Reading a nanobody interface through its mutants

The starting design is a nanobody, 121 residues long, set against a dinitrogenase iron-molybdenum cofactor biosynthesis domain-containing protein from Clostridia. Nothing here is measured: the structures and all effects on binding are predictions from a model.

Target sequence, possibly one domain of the protein: MKIAVATDGKTLTSRVAGEFTQCTHLLIVDMETMAFEAFEHDRVRDEEGLALAQLVVRHDCEALITGRIEGEPFELLAAEQITRYYGAGYTAAEALDLMEKLQLEIICDYEGSPDHLHGLSCEGACEGVEH

Starting design: EVQLVESGGGLVQAGGSLRLSCAASGRTFDDYYLGWFRQAPGKERTFVARINWNSGSTYYADSVKGRFTISRDNAKNTVYLQMNSLKPEDTAIYYCAALDLSGDSGVYFYWGQGTQVTVSS

Backbone model:
Amino acid sequence: MKIAVATDGKTLTSRVAGEFTQCTHLLIVDMETMAFEAFEHDRVRDEEGLALAQLVVRHDCEALITGRIEGEPFELLAAEQITRYYGAGYTAAEALDLMEKLQLEIICDYEGSPDHLHGLSCEGACEGVEH
Amino acid sequence: EVQLVESGGGLVQAGGSLRLSCAASGRTFDDYYLGWFRQAPGKERTFVARINWNSGSTYYADSVKGRFTISRDNAKNTVYLQMNSLKPEDTAIYYCAALDLSGDSGVYFYWGQGTQVTVSS
């Protein structure tokens, strides 16, 4: 099982990035061994984060842990059924542990989405969204 | 430097129980996972269980869920693997391992020399 983490550094003690498009690295983590690959994010060439989201898809990740994510990256990951977890405020390792315990919030939508009912169209994919 | 020393291996009948210990030394383990891997004859080493030393959070391979329990004793710098309902398939060399969460890209694991577990039918 592979999980992607958008981070502000290249190690498992790095912080989860507060904004997906502003992360410096993407970690692709094997949850059994905790082996990982770190990919640098070219924020100048990938201002919208779409290339980074495509990297997540290409690695067959089951989920992404990040801070705020919007626009095309969000839409691509949602369409590929890659769950987005909100992990800002934690290190990558902490966020991965919390995700395994089902203690991270799922990112079901974002402000300004063309379909602000996006989470509802996932038919309960966004557990814990109550308001 | 990190040193890991396993103990508690041996021969046990199917359905029996065994407790492995891993004495860890050489530093504080605040930013580490500690865990267990196993290698059956002629097969690749596979993950068994891990524990976050700081938080105590655990993770298990599907093949051992409900039968094995990983735990730690911070005062003794020791990690345990309680193995219940043992099966012949559990026969392997069991390795204690430590992962430095602050390591650079790629994963650094420190490994013990292993302890043999043999489950007879």
């Amino acid at each position: 099982m592979k999980i992607a983490v958008a981070t502000d550094g290249k190690t498992l003690t790095s912080r989860v990035a507060g904004e997906f498009t502003q992360c410096t690295h993407l970690l692709i983590v094997d949850m059994e061994t905790m082996a990982f690959e770190a990919f640098e994010h070219d924020r100048v060439r990938d201002e919208e984060g779409l290339a980074l989201a495509q990297l997540v898809v290409r690695h067959d990740c089951e989920a992404l842990i990040t801070g705020r994510i919007e626009g095309e990256p969000f839409e691509l990951l949602a369409a590929e059924q890659i769950t987005r977890y909100y992990g800002a405020g934690y290190t990558a390792a902490e966020a991965l542990d919390l995700m395994e315990k089902l203690q991270l919030e799922i990112i079901c939508d974002y402000e300004g989405s063309p379909d602000h009912l996006h989470g509802l169209s996932c038919e309960g994919a966004c557990e814990g969204v109550e308001h | 430097e990190v040193q890991l020393v396993e103990s508690g291996g041996g021969l046990v009948q199917a359905g029996g129980s065994l407790r492995l210990s891993c004495a860890a030394s050489g530093r504080t383990f605040d930013d580490y996972y500690l865990g267990w891997f196993r290698q059956a004859p002629g097969k690749e080493r596979t993950f068994v269980a891990r524990i976050n030393w700081n938080s105590g959070s655990t993770y298990y391979a599907d093949s051992v869920k409900g039968r094995f329990t990983i735990s730690r004793d911070n005062a003794k710098n020791t990690v345990y693997l309680q193995m219940n309902s043992l099966k012949p398939e559990d026969t392997a060399i069991y390795y204690c391992a430590a992962l430095d969460l602050s390591g650079d890209s790629g994963v650094y694991f420190y490994w013990g020399q292993g302890t043999q577990v043999t489950v007879s039918s």

Numbering runs sequentially along each chain, not by an antibody scheme. In the binder's CDR2, R50 hydrogen-bonds to the backbone of target M31 and E32, while N52 and S57 bond to helix residues D97 and K101 of the target. In CDR3, L101 pairs its backbone with target L12 and T13. Binder Y33 and L99 rest on target M34, and framework F47 on target E32. All swaps are in the binder, and each mutant is compared with the baseline, the best design so far.

The predicted grip of the Y59R+S105G mutant neither tightens nor loosens appreciably. R59 keeps the tyrosine's contacts with target M31 and E32 and adds a salt bridge to target E100, while G105 remains peripheral. Binder Y33 loses target D97, so gains and losses may cancel. The baseline stays.

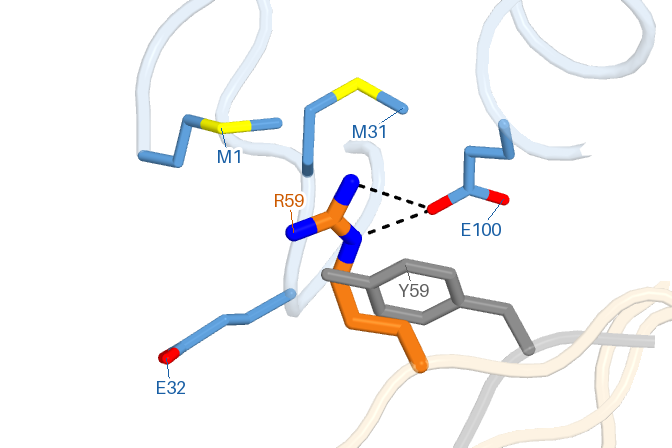
Y59R near target M31, E32 and E100, with the old side chain gray, the new one orange and target residues blue. Each close-up shows one of several predicted models, with close polar atoms joined by dashes; the text counts only contacts that most of the models share.

The L101H+D104Q form is predicted to grip less tightly. Q104 settles against target K10 and T11, but H101 only leans on target T13, giving up leucine's backbone pairing and its contact with target L12 and A93. A polar ring probably suits that greasy patch poorly.

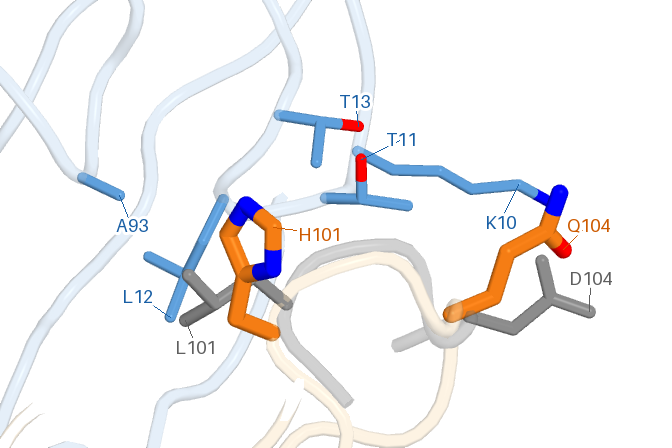
L101H+D104Q with target K10, T11, L12, T13 and A93.

The binder with R50M+D104Q should bind far less avidly than the baseline. No reliable pose emerges. Since the previous mutant docks with Q104, suspicion falls on M50, whose side chain cannot donate arginine's hydrogen bonds to the backbone of target M31 and E32.

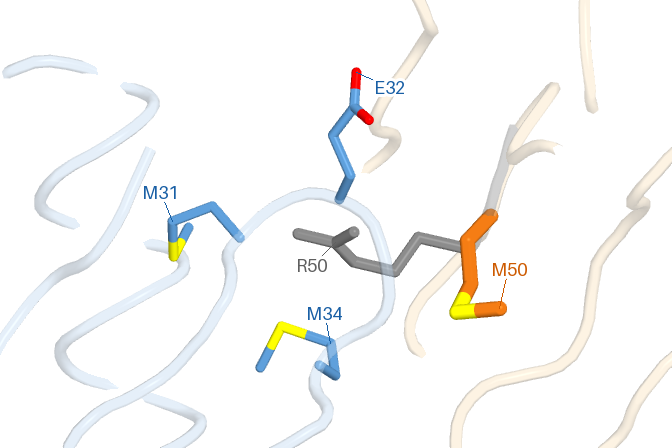
R50M overlaid on the earlier pose, by target M31, E32 and M34.

The modelled grip of the D104E+S105V mutant tightens. D104 only grazes target K10, whereas E104, one carbon longer, forms a salt bridge with it. V105 makes no lasting contact. Elsewhere, binder F47 and R50 gain target T33, and S57 replaces Y33 and N52 in bonding to target D97. The salt bridge is a plausible cause, though neither swap is tested alone. This becomes the baseline.

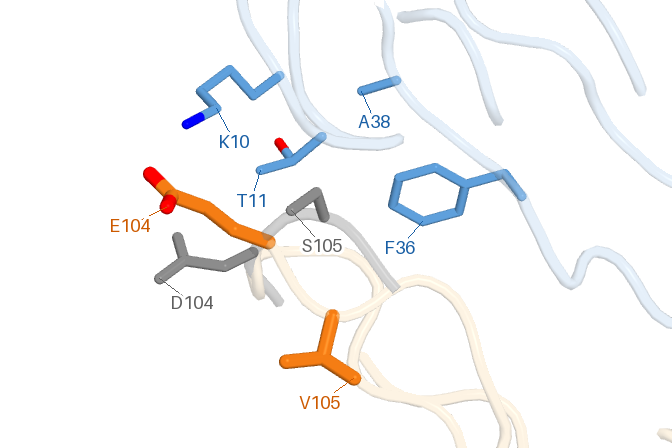
D104E+S105V with target K10, T11, F36 and A38.

The S102T+G106W form is expected to grip far less tightly. The model cannot place it with confidence. In the baseline, S102 just brushes target T11 and T13, but G106 bonds backbone to backbone with target F36. So close an approach probably leaves no room for tryptophan.

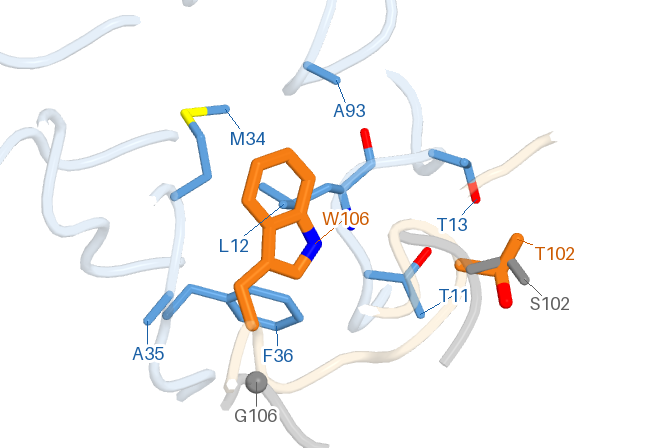
S102T+G106W overlaid on the earlier pose, near target T11, T13 and F36.

The binder with D31N+W53V is predicted to bind more avidly than the baseline. N31 touches target T13 more lightly than the aspartate does, and neither tryptophan nor valine at 53 holds a steady contact. The contacts do not explain the gain. Both swaps are carried forward.

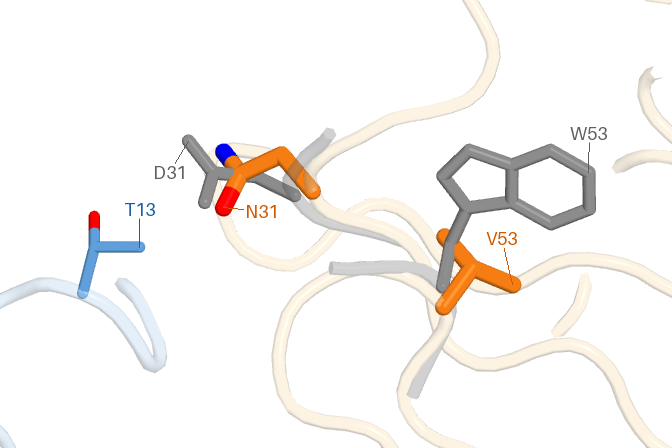
D31N+W53V with target T13.

The computed grip of the L101F+G106H mutant loosens sharply. F101 lies against target L12 and A93 but drops the backbone pairing, and H106 loses the bond to target F36. Both of these CDR3 anchors are gone, suggesting that hydrophobic contact cannot replace backbone fit.

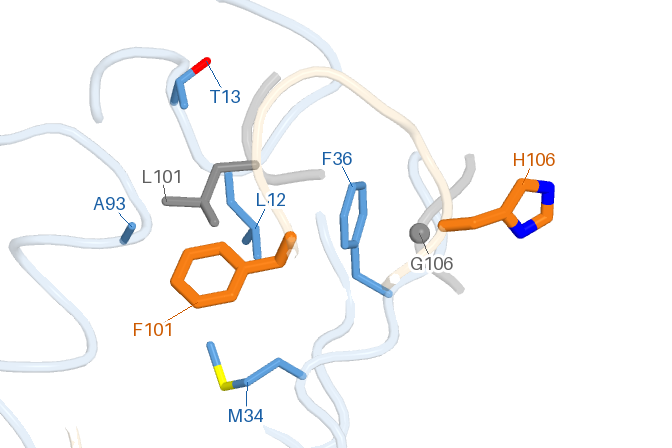
L101F+G106H with target L12, T13, F36 and A93.

The Y33F+G106F form is predicted to grip much less tightly. It has no dependable pose. Y33F removes only a hydroxyl from the ring resting on target M34, while G106F again puts bulk beside target F36, making it the likelier cause.

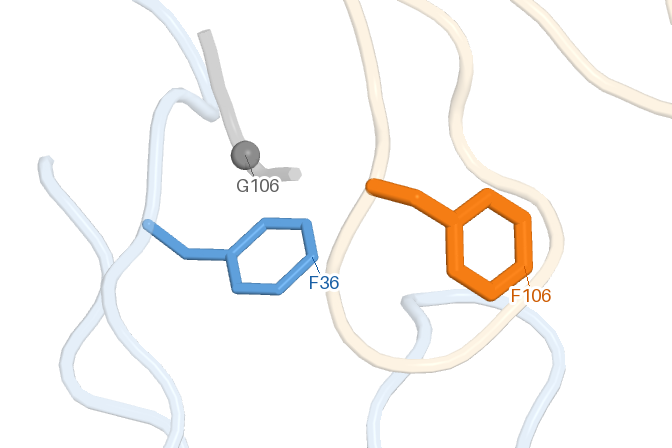
G106F overlaid on the earlier pose, beside target F36.

The binder with N31T+S57E should bind less avidly than the baseline. T31 slips away from target T13. S57 donates a hydrogen bond to target D97, whereas E57 brings a negative charge close to that carboxylate, and the two presumably repel.

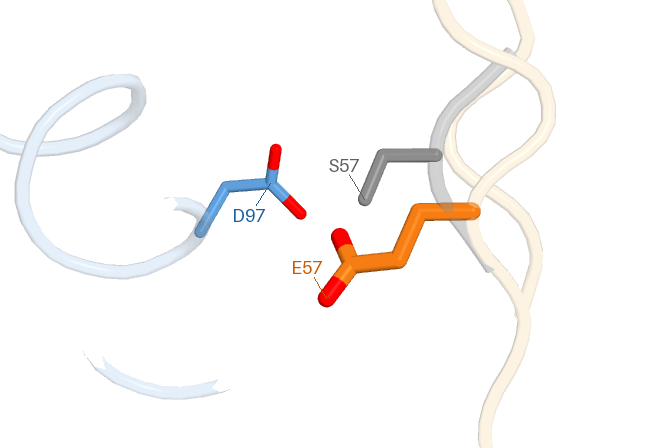
S57E beside target D97.

The predicted grip of the R50K+G103Y mutant loosens greatly. No convincing complex forms. Lysine keeps the charge but lacks arginine's broad fan of donors, which may be needed to span the backbone of target M31 and E32. Y103 also adds bulk where glycine skims target K10, T11 and F36, so the cause is uncertain.

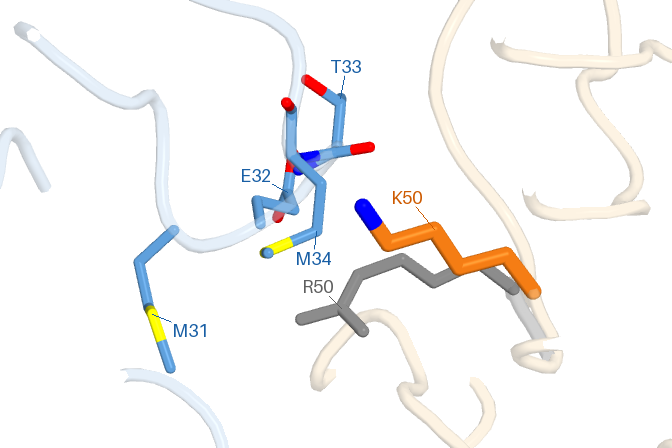
R50K overlaid on the earlier pose, by target M31, E32, T33 and M34.

The Y33H+Y59I form is expected to grip far less tightly. H33 still meets target M34, and I59 keeps target E100 while trading E32 for M31. The whole pose shifts, however, taking binder F47 and R50 off target T33. The original rings may help seat the binder.

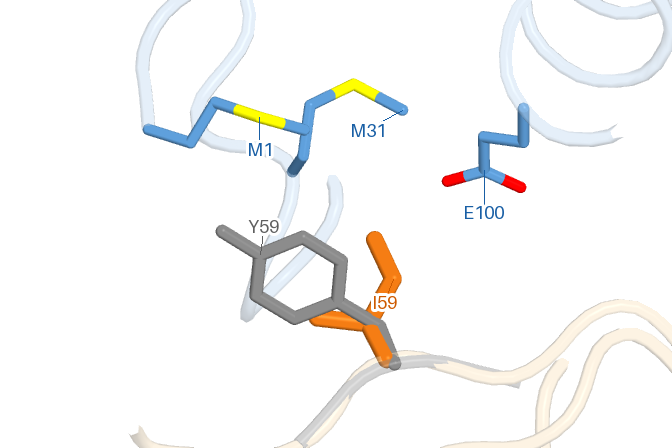
Y59I near target M31 and E100, with the old binder overlaid on the new pose.

The binder with S57A+S102T should bind less avidly than the baseline. A57 touches target D97 but has no hydroxyl to bond with it, the probable cost. T102 is as marginal as the serine. That it docks here also points to G106W as the trouble in the earlier pairing.

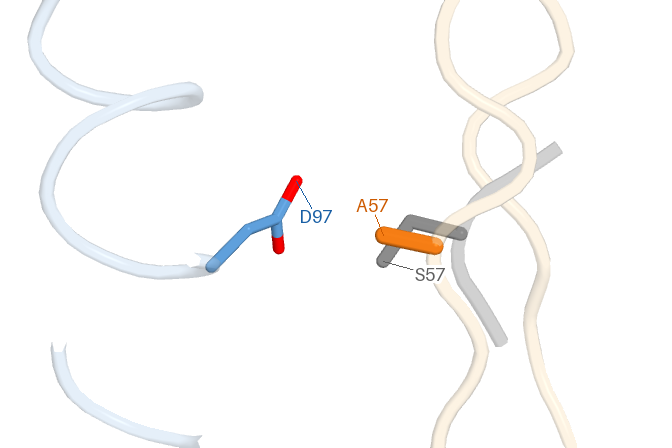
S57A beside target D97.

The modelled grip of the R50Y+L101Y mutant loosens severely. Its placement is unresolved. Tyrosine is unlikely to reproduce arginine's bonds to target M31 and E32, and rings at binder position 101 have already accompanied lost pairing with target L12 and T13. Either swap could be responsible.

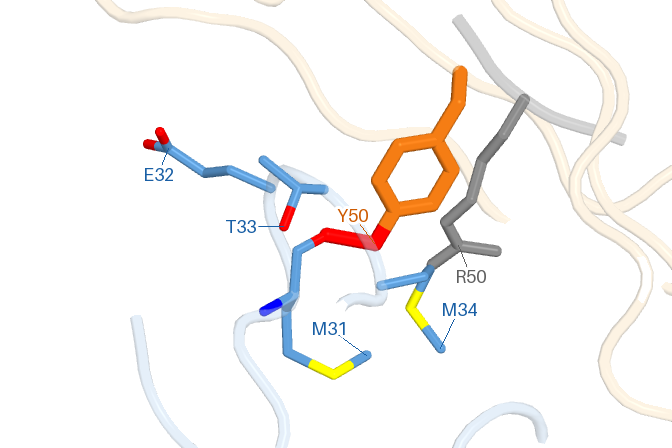
R50Y with target M31, E32, T33 and M34.

The L101M+G103S form is predicted to grip more tightly. M101 preserves both the backbone pairing with target L12 and T13 and the side-chain contact with L12, while S103 stays at the fringe. Binder N31 closes on target T13, and L99 moves from target M34 to A35. Flexible methionine may let the loop settle better, but the credit cannot be divided. This is the new baseline.

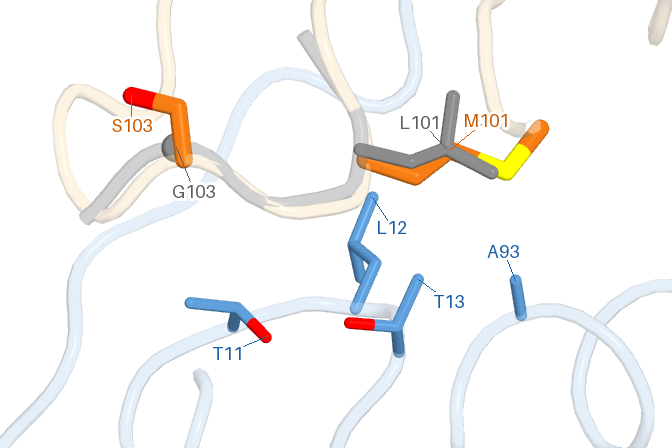
L101M+G103S with target T11, L12, T13 and A93.

The binder with S57T+Y108V should bind far less avidly than the baseline. T57 keeps serine's hydrogen bond to target D97, though it only touches target K101 where serine bonds to it. Y108 lies on target T33 and bonds to its backbone, and the shorter V108 does neither. The pose shifts, plausibly because that support is missing.

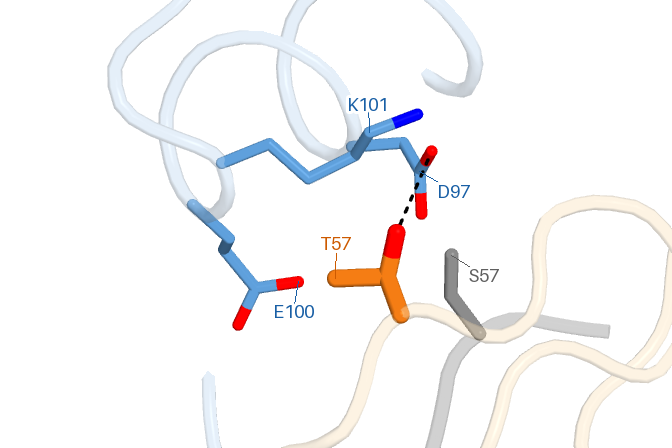
S57T with target D97, E100 and K101.

The computed grip of the R50I+L99M mutant loosens drastically. The model finds no trustworthy arrangement. In this baseline R50 also forms a salt bridge with target E100, and isoleucine can supply neither that nor the bonds to the target backbone. The effect of replacing L99, which rests on target A35, cannot be separated.

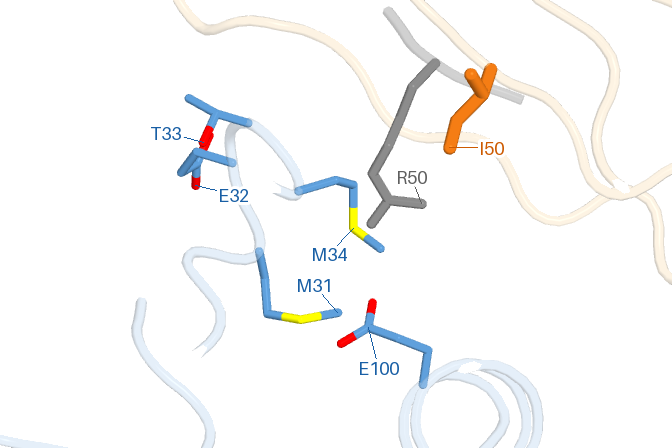
R50I with target M31, E32, T33, M34 and E100.

The M101I+S102I form is expected to grip much less tightly. I101 touches target L12 and T13 without pairing with their backbone, I102 stays marginal, and binder R50 loses its salt bridge to target E100. Adjacent beta-branched residues may constrain the loop awkwardly.

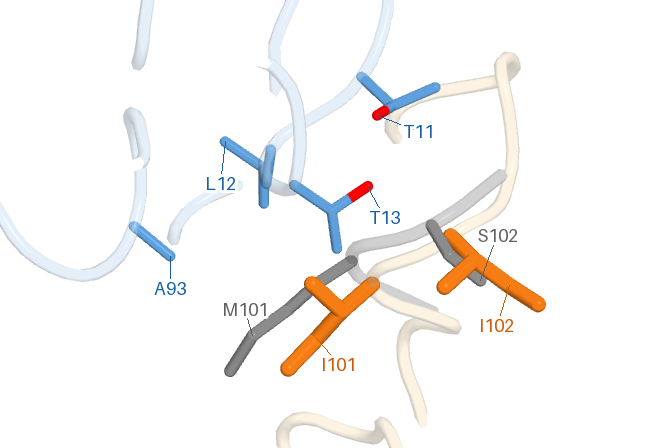
M101I+S102I with target T11, L12, T13 and A93.

The binder with M101G+G106F should bind far less avidly than the baseline. G101 keeps backbone bonding to target L12 but not T13, and has no side chain to lay against L12. F106 only grazes target F36, without glycine's backbone bond. Weakening both anchors probably accounts for the drop.

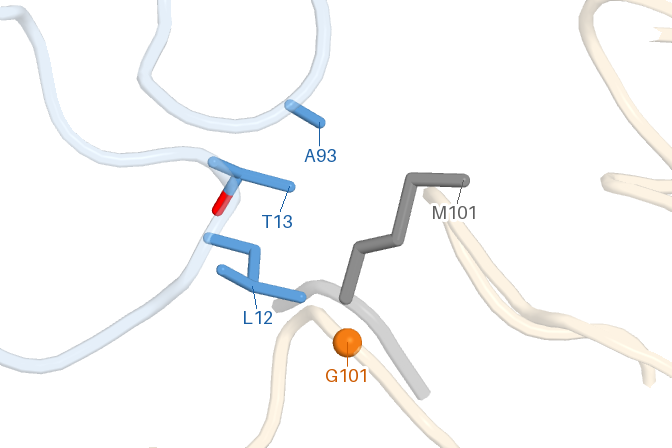
M101G with target L12, T13 and A93.

The best design overall therefore carries D31N+W53V+L101M+G103S+D104E+S105V. Its interface is confidently modelled, and it is predicted to bind far better than the start.

Final design: EVQLVESGGGLVQAGGSLRLSCAASGRTFDNYYLGWFRQAPGKERTFVARINVNSGSTYYADSVKGRFTISRDNAKNTVYLQMNSLKPEDTAIYYCAALDMSSEVGVYFYWGQGTQVTVSS

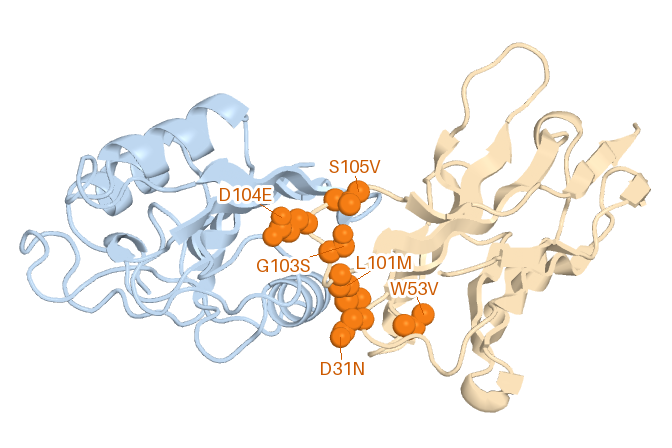
The final complex, with the target pale blue, the binder pale orange and side chains that differ from the start as orange spheres.

What does this target want? Since swaps come in pairs, the lessons are inferences. The predictions favor a CDR3 that meets the target backbone to backbone: methionine or leucine at binder position 101 against target L12 and T13, and glycine at 106 against target F36. They also favor arginine at binder position 50 for the backbone of target M31 and E32, a small serine at 57 for target D97 and K101, and glutamate at 104 near target K10. Tyrosines at binder positions 33, 59 and 108 are worth keeping against target M34, E32 and T33, although arginine appears tolerable at 59.

The predictions argue against replacing binder R50, even with lysine, against bulk at 106, and against rings, beta-branching or glycine at 101. They likewise disfavor a negative charge facing target D97, and shortening binder Y108.